Q: The target is 4-carboxymuconolactone decarboxylase from Actinomadura madurae, and the binder is a 63-residue minibinder.

Target sequence: MSARFTGQSPEEMSPEQRTLYDFFASGRRADSSAPFSLVDGAGRLQGPPAVWVLHPPLGNALEKLGAAIRYHLTLPARAREMVILMVGHHHRAPFELFAHTKAGIAAGLSPADLDALAAGRPPELTTTEERRAYEVARQLLDTGKLDEGTYADAVAGLTVERLFEVVTLVGYYTMVAVQLGAFELLPPEETGR

Starting design: MRFDSFLEDLIYAFHEARQAFRADGMKDPESRAYFEFFSDLLIDEYKERNGDDVDDLYIELFI

Modelled complex:
């Protein structure tokens, strides 16, 4: 069975798609080896960028939002990666889990923490921020809402600004998981590379 | 630590160069060249510290 969507080759792209492609491929030409192993031997992007280039105005907006999430949040990295992995497990998104298991280890999640997350249990929660981020993400994934106690505790323990960061993180990575699932975008090892 | 303070500075410089290129409508050769310079520098410095597997850098930049 062939893959549902393997990404466009650079030769298939319109000029506007190619400009966004170059943005993700760091300006590399279509005929040269990309420096990232996540751009395959035919020059096809992997993961969310592969579908974002299909629609340049939307893809540009998505990249801007993603960059803001990666570089401008004040939430500590361990809490951020915990929330992303909670989203990935909830949606059973292999590419998201592949990427953010790596990032989670780098951010300080232990093997025991990763096992707990995969089982739907909390990892070790050592700070107030981590405890509040966990419960906010848990309720959002379970019901799409926060009860009054959780909201009040989150405002007190995170501030309303960091609560907004956690909520946005859950929403963003839920959208990414849905895109990955709809196009069946898998990690490179699962694509036979 | 995969991302020492120098690599973190390069990631921010790369991101700023990339946003400037986008703000110019992705058609200005000078801002494109600046973006490409920081991209190449970031990749080279990452490889120097971490080896040729740059998957973690791609994840940090885009995922």
């Amino acid at each position: 069975m062939s893959a549902r969507f393997t990404g466009q080759s650079p030769e298939e792209m319109s000029p506007e798609q190619r400009t966004l492609y170059d943005f993700f491929a760091s300006g590399r030409r279509a005929d040269s080896s990309a420096p990232f192993s996540l751009v395959d031997g035919a020059g096809r992007l992997q993961g969310p960028p592969a579908v974002w280039v299909l629609h340049p105005p939307l893809g540009n907006a998505l990249e801007k939002l993603g960059a803001a999430i990666r570089y401008h949040l004040t939430l500590p990295a361990r809490a951020r990666e915990m929330v992303i992995l909670m989203v990935g497990h909830h949606h059973r998104a292999p590419f998201e889990l592949f990427a953010h298991t790596k990032a989670g280890i780098a951010a300080g999640l232990s093997p025991a923490d990763l096992d707990a997350l995969a089982a739907g249990r909390p990892p070790e929660l050592t700070t107030t921020e981590e405890r509040r981020a966990y419960e906010v993400a848990r309720q959002l994934l379970d019901t799409g809402k926060l009860d009054e106690g959780t909201y009040a505790d989150a405002v007190a323990g995170l501030t309303v600004e960091r609560l907004f960061e956690v909520v946005t993180l859950v929403g963003y990575y839920t959208m990414v998981a849905v895109q990955l699932g709809a196009f069946e975008l898998l990690p490179p090892e699962e694509t036979g590379r | 630590m995969r991302f020492d303070s120098f690599l973190e500075d390069l990631i921010y410089a790369f991101h700023e160069a990339r946003q400037a290129f986008r703000a110019d409508g992705m058609k200005d050769p000078e801002s494109r060249a600046y973006f490409e310079f920081f991209s190449d520098l970031l990749i080279d410095e990452y490889k120097e510290r971490n080896g040729d597997d740059v998957d973690d850098l791609y994840i940090e930049l885009f995922i």

How does the binder sit?

A: Every structure and outcome here is computed, not measured. The binder has three helices. The first lies against target Phe23 and Tyr71, the second passes target Ser26 and Phe36, and the third runs along target Phe36, Leu38 and Lys102. The binder's terminal Ile63 rests among target Pro48, Phe95 and Ala99, its backbone hydrogen-bonded to target His100 and Tyr173.

Q: The first mutant is Y12H+I43M+I63E. Besides those Ile63 contacts, binder Ile43 touches target Pro35 and Phe36, while binder Tyr12 has no steady partner. What happens?

A: It is predicted to weaken binding, and no reliable pose emerges. A charged glutamate may suit the nonpolar terminal site poorly, but any of the three replacements could contribute.

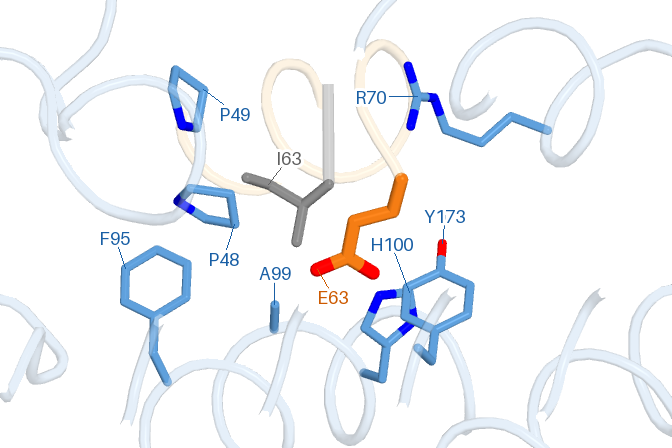
I63E is overlaid on the earlier pose near target Pro48, Phe95 and Ala99, with the old side chain gray, the new orange and target residues blue. Only one of the repeated predictions is pictured each time, with dashes for its possible hydrogen bonds; the text counts only contacts that most of the models share.

Q: In G25D+D55F, binder Gly25 has no lasting contact, while Asp55 hydrogen-bonds to target Ser37 and pairs with target Lys102. How does it fare?

A: It is predicted to be neutral. Binder Phe55 packs against target Ser37, Phe98 and Pro188, and Asp25 finds no partner. The new packing may be offset by losing the salt bridge and some contacts with target Phe36 and Ala99.

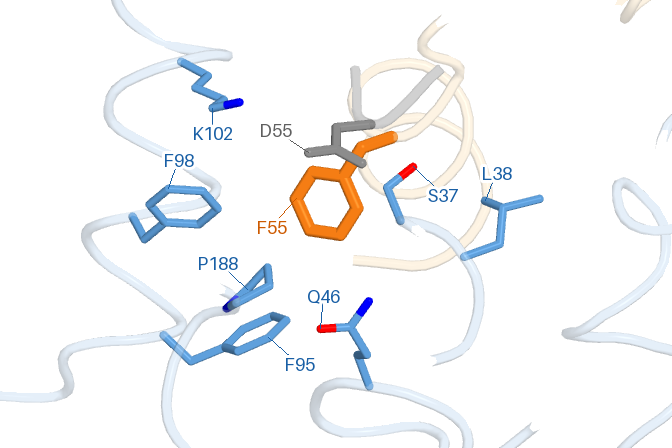
D55F is shown with target Ser37, Phe98, Lys102 and Pro188.

Q: What about E36N, where the binder's second helix touches target Gly27?

A: Predicted binding is about unchanged, so the starting design remains the running best. The mutant's pose is uncertain, leaving the asparagine's contacts unknown.

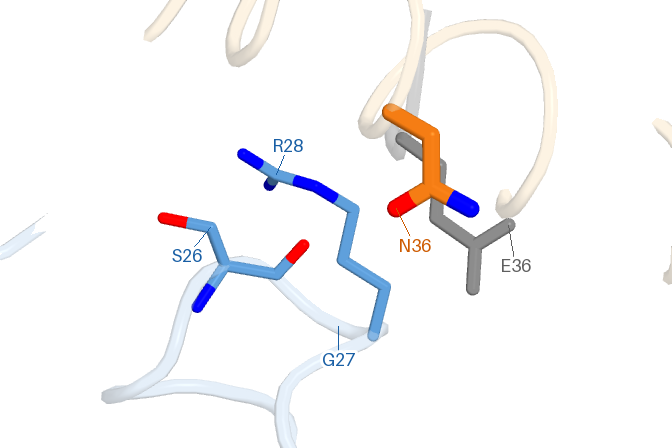
E36N appears beside target Ser26, Gly27 and Arg28.

Q: Y12F removes the hydroxyl from a first-helix binder residue without steady contacts. Does it matter?

A: The replacement is predicted to be neutral. Binder Phe12 reaches target Tyr71, but that extra contact apparently adds little.

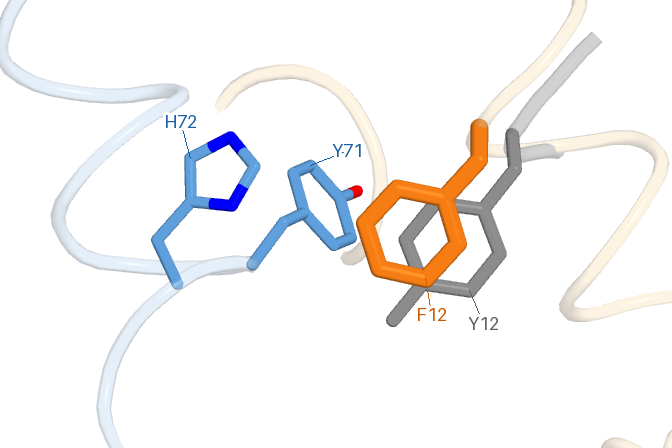
Y12F is shown with target Tyr71 and His72.

Q: In V54T+D55W, binder Val54 sits in a loop against target Phe36, and Asp55 again gives up target Ser37 and Lys102 as polar partners. What results?

A: The pair is predicted to strengthen binding and becomes the running best. Binder Trp55 spreads over target Ser37, Gln46, Phe95, Phe98 and Pro188, while Thr54 only grazes target Phe36 and Ser37. Tryptophan may cover this largely nonpolar patch better than phenylalanine, though threonine could share the credit.

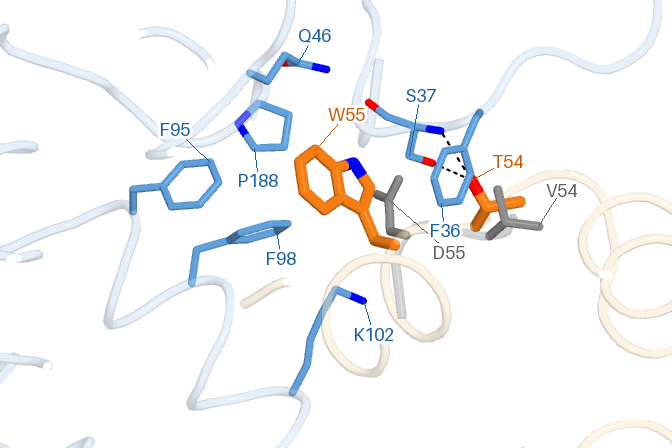
V54T+D55W is shown with target Phe36, Ser37, Phe95, Phe98 and Pro188.

Q: Y58S+F62A changes the third helix. Binder Tyr58 lies against target Phe36 and Leu38; Phe62 meets target Phe24 and Phe36, with a backbone bond to target Arg70. What is the effect?

A: This is computed to be strongly unfavorable, with no dependable pose. Shrinking both rings probably strips away much of the hydrophobic packing, although their separate contributions are unknown.

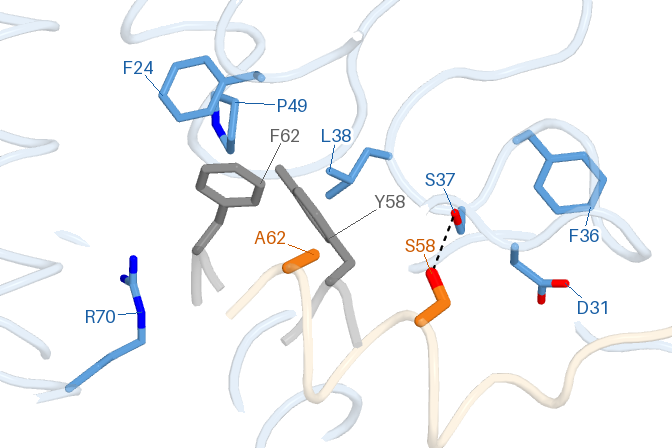
Y58S+F62A is shown with target Phe24, Phe36, Leu38 and Arg70.

Q: Consider R22L+G25D+I63L. Binder Arg22 touches target Phe23, bonds to target Asn60 and Glu63, and sits near the like-charged target Lys64. Binder Gly25 is unengaged, and Ile63's side chain now touches only target Phe95.

A: Together they are predicted to stabilize the complex, and all three carry forward. Binder Leu22 packs against target Phe23, Glu63 and Lys64, and Asp25 forms a salt bridge with that lysine. Binder Leu63 contacts target Pro48, Phe95 and Ala99. Relieved repulsion and a better terminal fit are both plausible reasons.

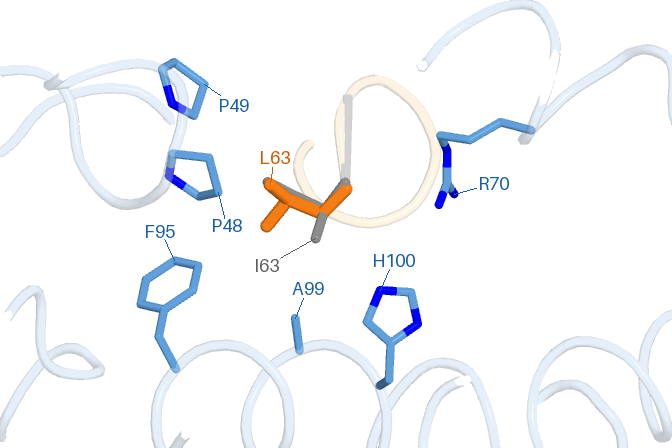
I63L is shown among target Pro48, Phe95, Ala99 and His100.

Q: In A13S+Y34R+F35Y, binder Ala13 and Tyr34 have no steady partners, and Phe35 in the second helix rests on target Phe23. What follows?

A: The mutant is predicted to be beneficial and becomes the running best. Binder Tyr35 keeps the packing and adds a hydrogen bond to the backbone of target Phe23, while binder Asp40 pairs with target Arg28. These bonds may explain the gain, although binder Ser13 and Arg34, still unengaged, could act indirectly.

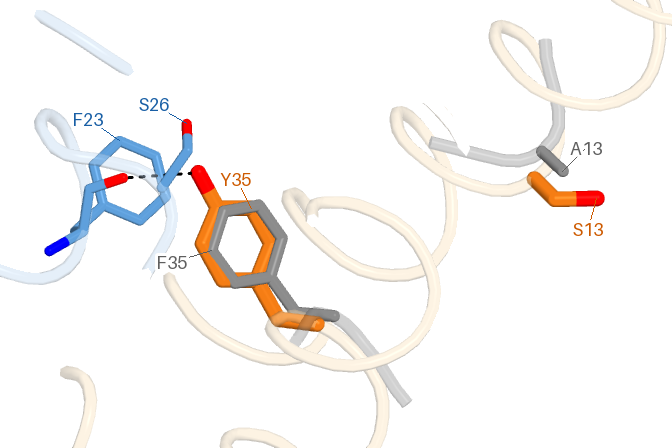
A13S+F35Y is shown with target Phe23 and Ser26.

Q: And F21Y+M26L+D52N? Binder Phe21 touches target Phe23, the loop residue Met26 touches target Thr19, Leu20, Phe23 and Asn60, and Asp52 has no regular contact.

A: These are predicted to boost binding, so they are kept. Binder Tyr21 stays on target Phe23, Leu26 retains all of methionine's partners except target Asn60, and Asn52 reaches target Ala34. Such small contact changes offer no clear explanation.

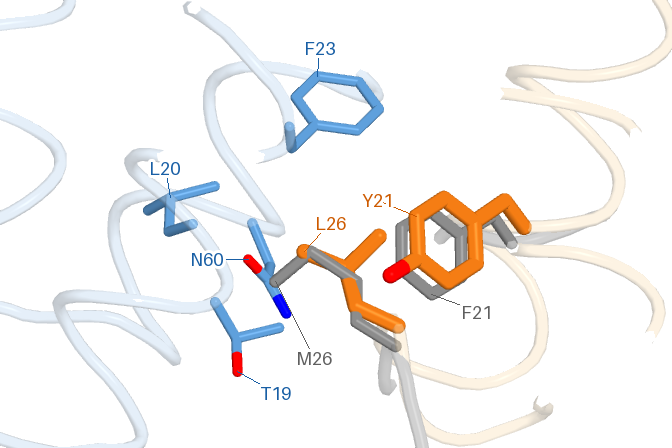
F21Y+M26L is shown with target Thr19, Leu20, Phe23 and Asn60.

Q: For R2N+E60V+L63F, binder Arg2 brushes target Ala106, Glu60's backbone bonds to target Tyr71, and Leu63 occupies the terminal site by target Pro48, Phe95 and Ala99. How does it compare?

A: It is predicted to diminish binding and is dropped. Binder Phe63 adds contacts with target Leu38 and Pro49, Val60 keeps the backbone bond, and Asn2 has no steady partner. The ring may crowd the site, or the other replacements may be responsible; more contacts need not mean a better design.

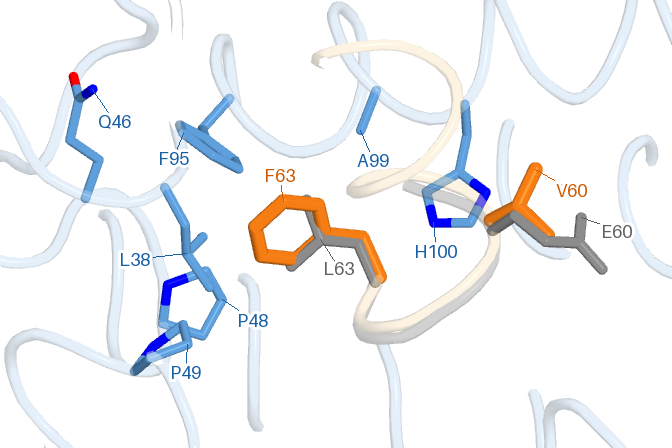
E60V+L63F is shown with target Leu38, Pro48, Pro49 and Phe95.

Q: R18A shortens a first-helix binder residue that packs against target Phe23 and Ala67 and forms a salt bridge with target Glu63. What does that do?

A: It is computed to be favorable, giving a new running best. Binder Ala18 touches only target Phe23, and Leu22 gains packing and a backbone bond with target Asn60, although binder Asp25 loses its salt bridge. Perhaps the helix settles better without a long, charged side chain here.

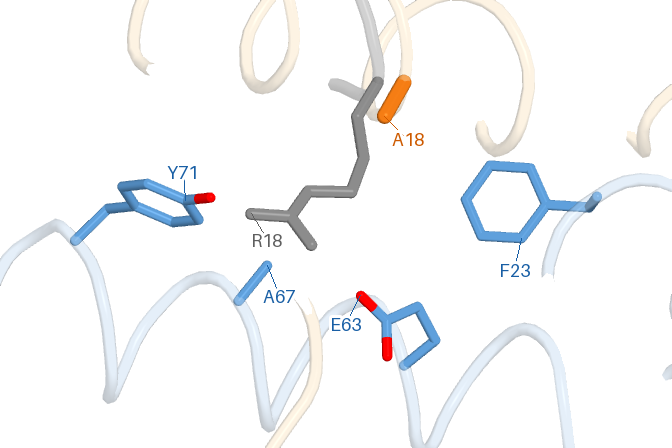
R18A is shown with target Phe23, Glu63 and Ala67.

Q: In H15I+Q19E+R32K, binder His15 lies on target Tyr71 and bonds to target His72, Gln19 skims target Lys64 and Ala67, and Arg32 is now unengaged. Is there a difference?

A: The mutant is predicted to be neutral and is not kept. Binder Ile15 still touches target Tyr71, Glu19 takes over the bond to target His72, and Lys32 stays free. Gains and losses elsewhere appear to balance.

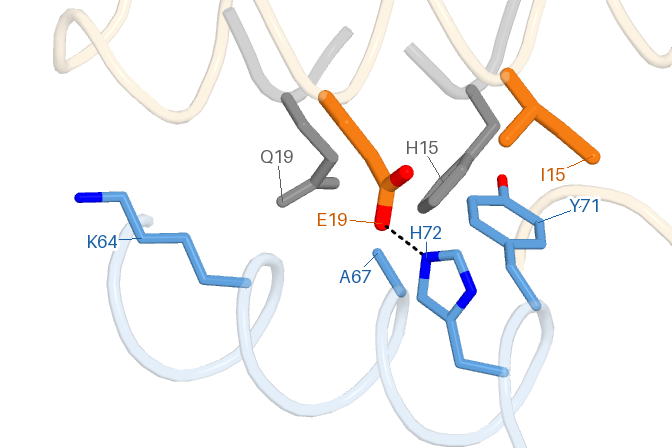
H15I+Q19E is shown with target Lys64, Ala67, Tyr71 and His72.

Q: What about Q19N+D25A+K47I? Binder Gln19 makes those same light contacts, Asp25 grazes target Asn60, and Lys47 in the second helix has none that persist.

A: The combination is predicted to be highly deleterious, and its pose cannot be trusted. The sparse original contacts do not explain so large a loss.

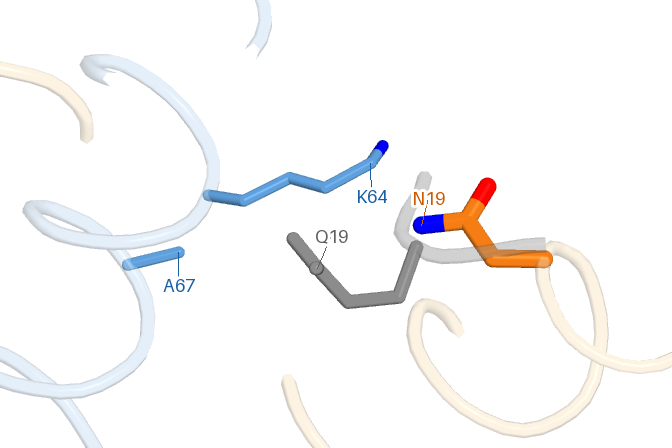
Q19N is shown near target Lys64 and Ala67.

Q: F14L+Y21M+Y58I replaces three binder aromatics. Phe14 brushes target Tyr71, Tyr21 rests on target Phe23, and Tyr58 covers target Phe36, Ser37 and Leu38. What is the outcome?

A: It is predicted to destabilize the complex severely, leaving no reliable pose. Hydrophobicity alone may not substitute for broad rings. Both mutants lacking binder Tyr58 fare badly, though neither changes it alone.

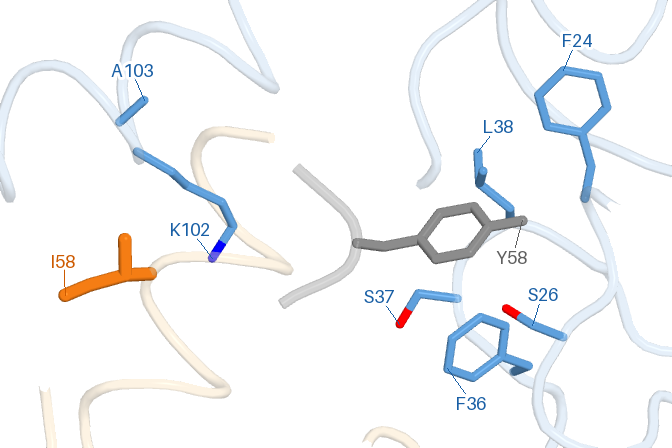
Y58I is overlaid on the earlier pose with target Phe36, Ser37 and Leu38.

Q: F37Y adds a hydroxyl to a second-helix binder residue with no steady target contact. What happens?

A: Predicted binding stays about level. Binder Tyr37 also makes no lasting contact, which probably explains the indifference.

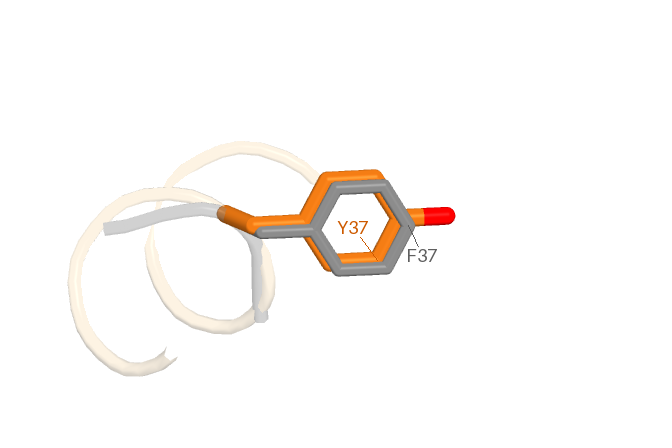
F37Y is shown with no target residue close enough to draw.

Q: L63D changes the binder's terminal residue, which packs against target Pro48 and Phe95 and bonds through its backbone to target His100 and Tyr173. How does it fare?

A: This replacement alone is predicted to weaken binding sharply, and no credible pose remains. Aspartate probably sacrifices packing while putting extra charge in a nonpolar site, consistent with the earlier mutant carrying glutamate here.

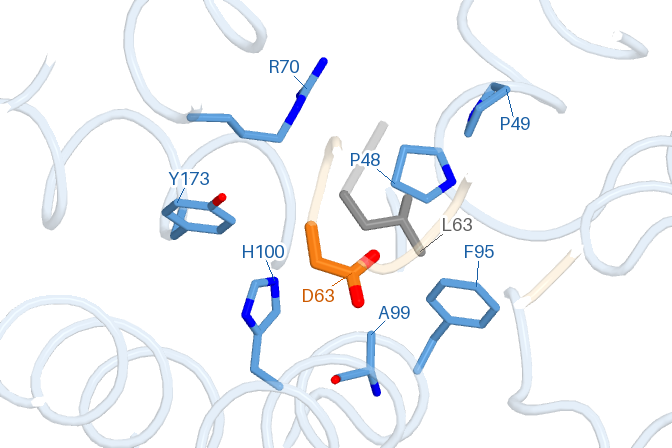
L63D is overlaid on the earlier pose with target Pro48, Phe95, His100 and Tyr173.

Q: Which design is best overall?

A: The one carrying A13S+R18A+F21Y+R22L+G25D+M26L+Y34R+F35Y+D52N+V54T+D55W+I63L. It is predicted to bind far better than the start, with a confidently modelled interface.

Final design: MRFDSFLEDLIYSFHEAAQAYLADDLKDPESRARYEFFSDLLIDEYKERNGNDTWDLYIELFL

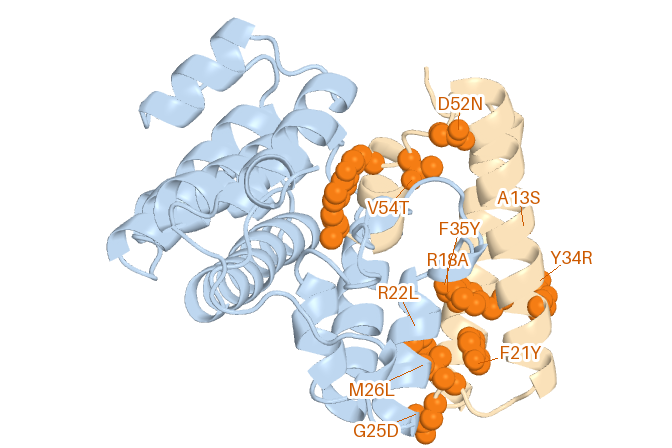
The whole final complex shows the target pale blue, the binder pale orange and side chains differing from the start as orange spheres.

Q: What does this target want from a binder?

A: The predictions favor two largely hydrophobic contact regions. Around target Phe23, they favor binder alanine at 18, leucines at 22 and 26, and tyrosines at 21 and 35, the latter also bonding to the target backbone. Along the third helix, they favor Trp55 against target Phe95, Phe98 and Pro188, with Tyr58 and Phe62 covering target Phe24, Phe36 and Leu38. Binder position 63 suits a medium aliphatic side chain such as leucine, with its backbone bonded to target His100 and Tyr173.

The predictions argue against an acidic side chain at binder position 63, arginine at 18, and giving up the third helix's aromatic rings. Only the preferences at 18 and against aspartate at 63 rest on single replacements; the others are inferred from combined changes.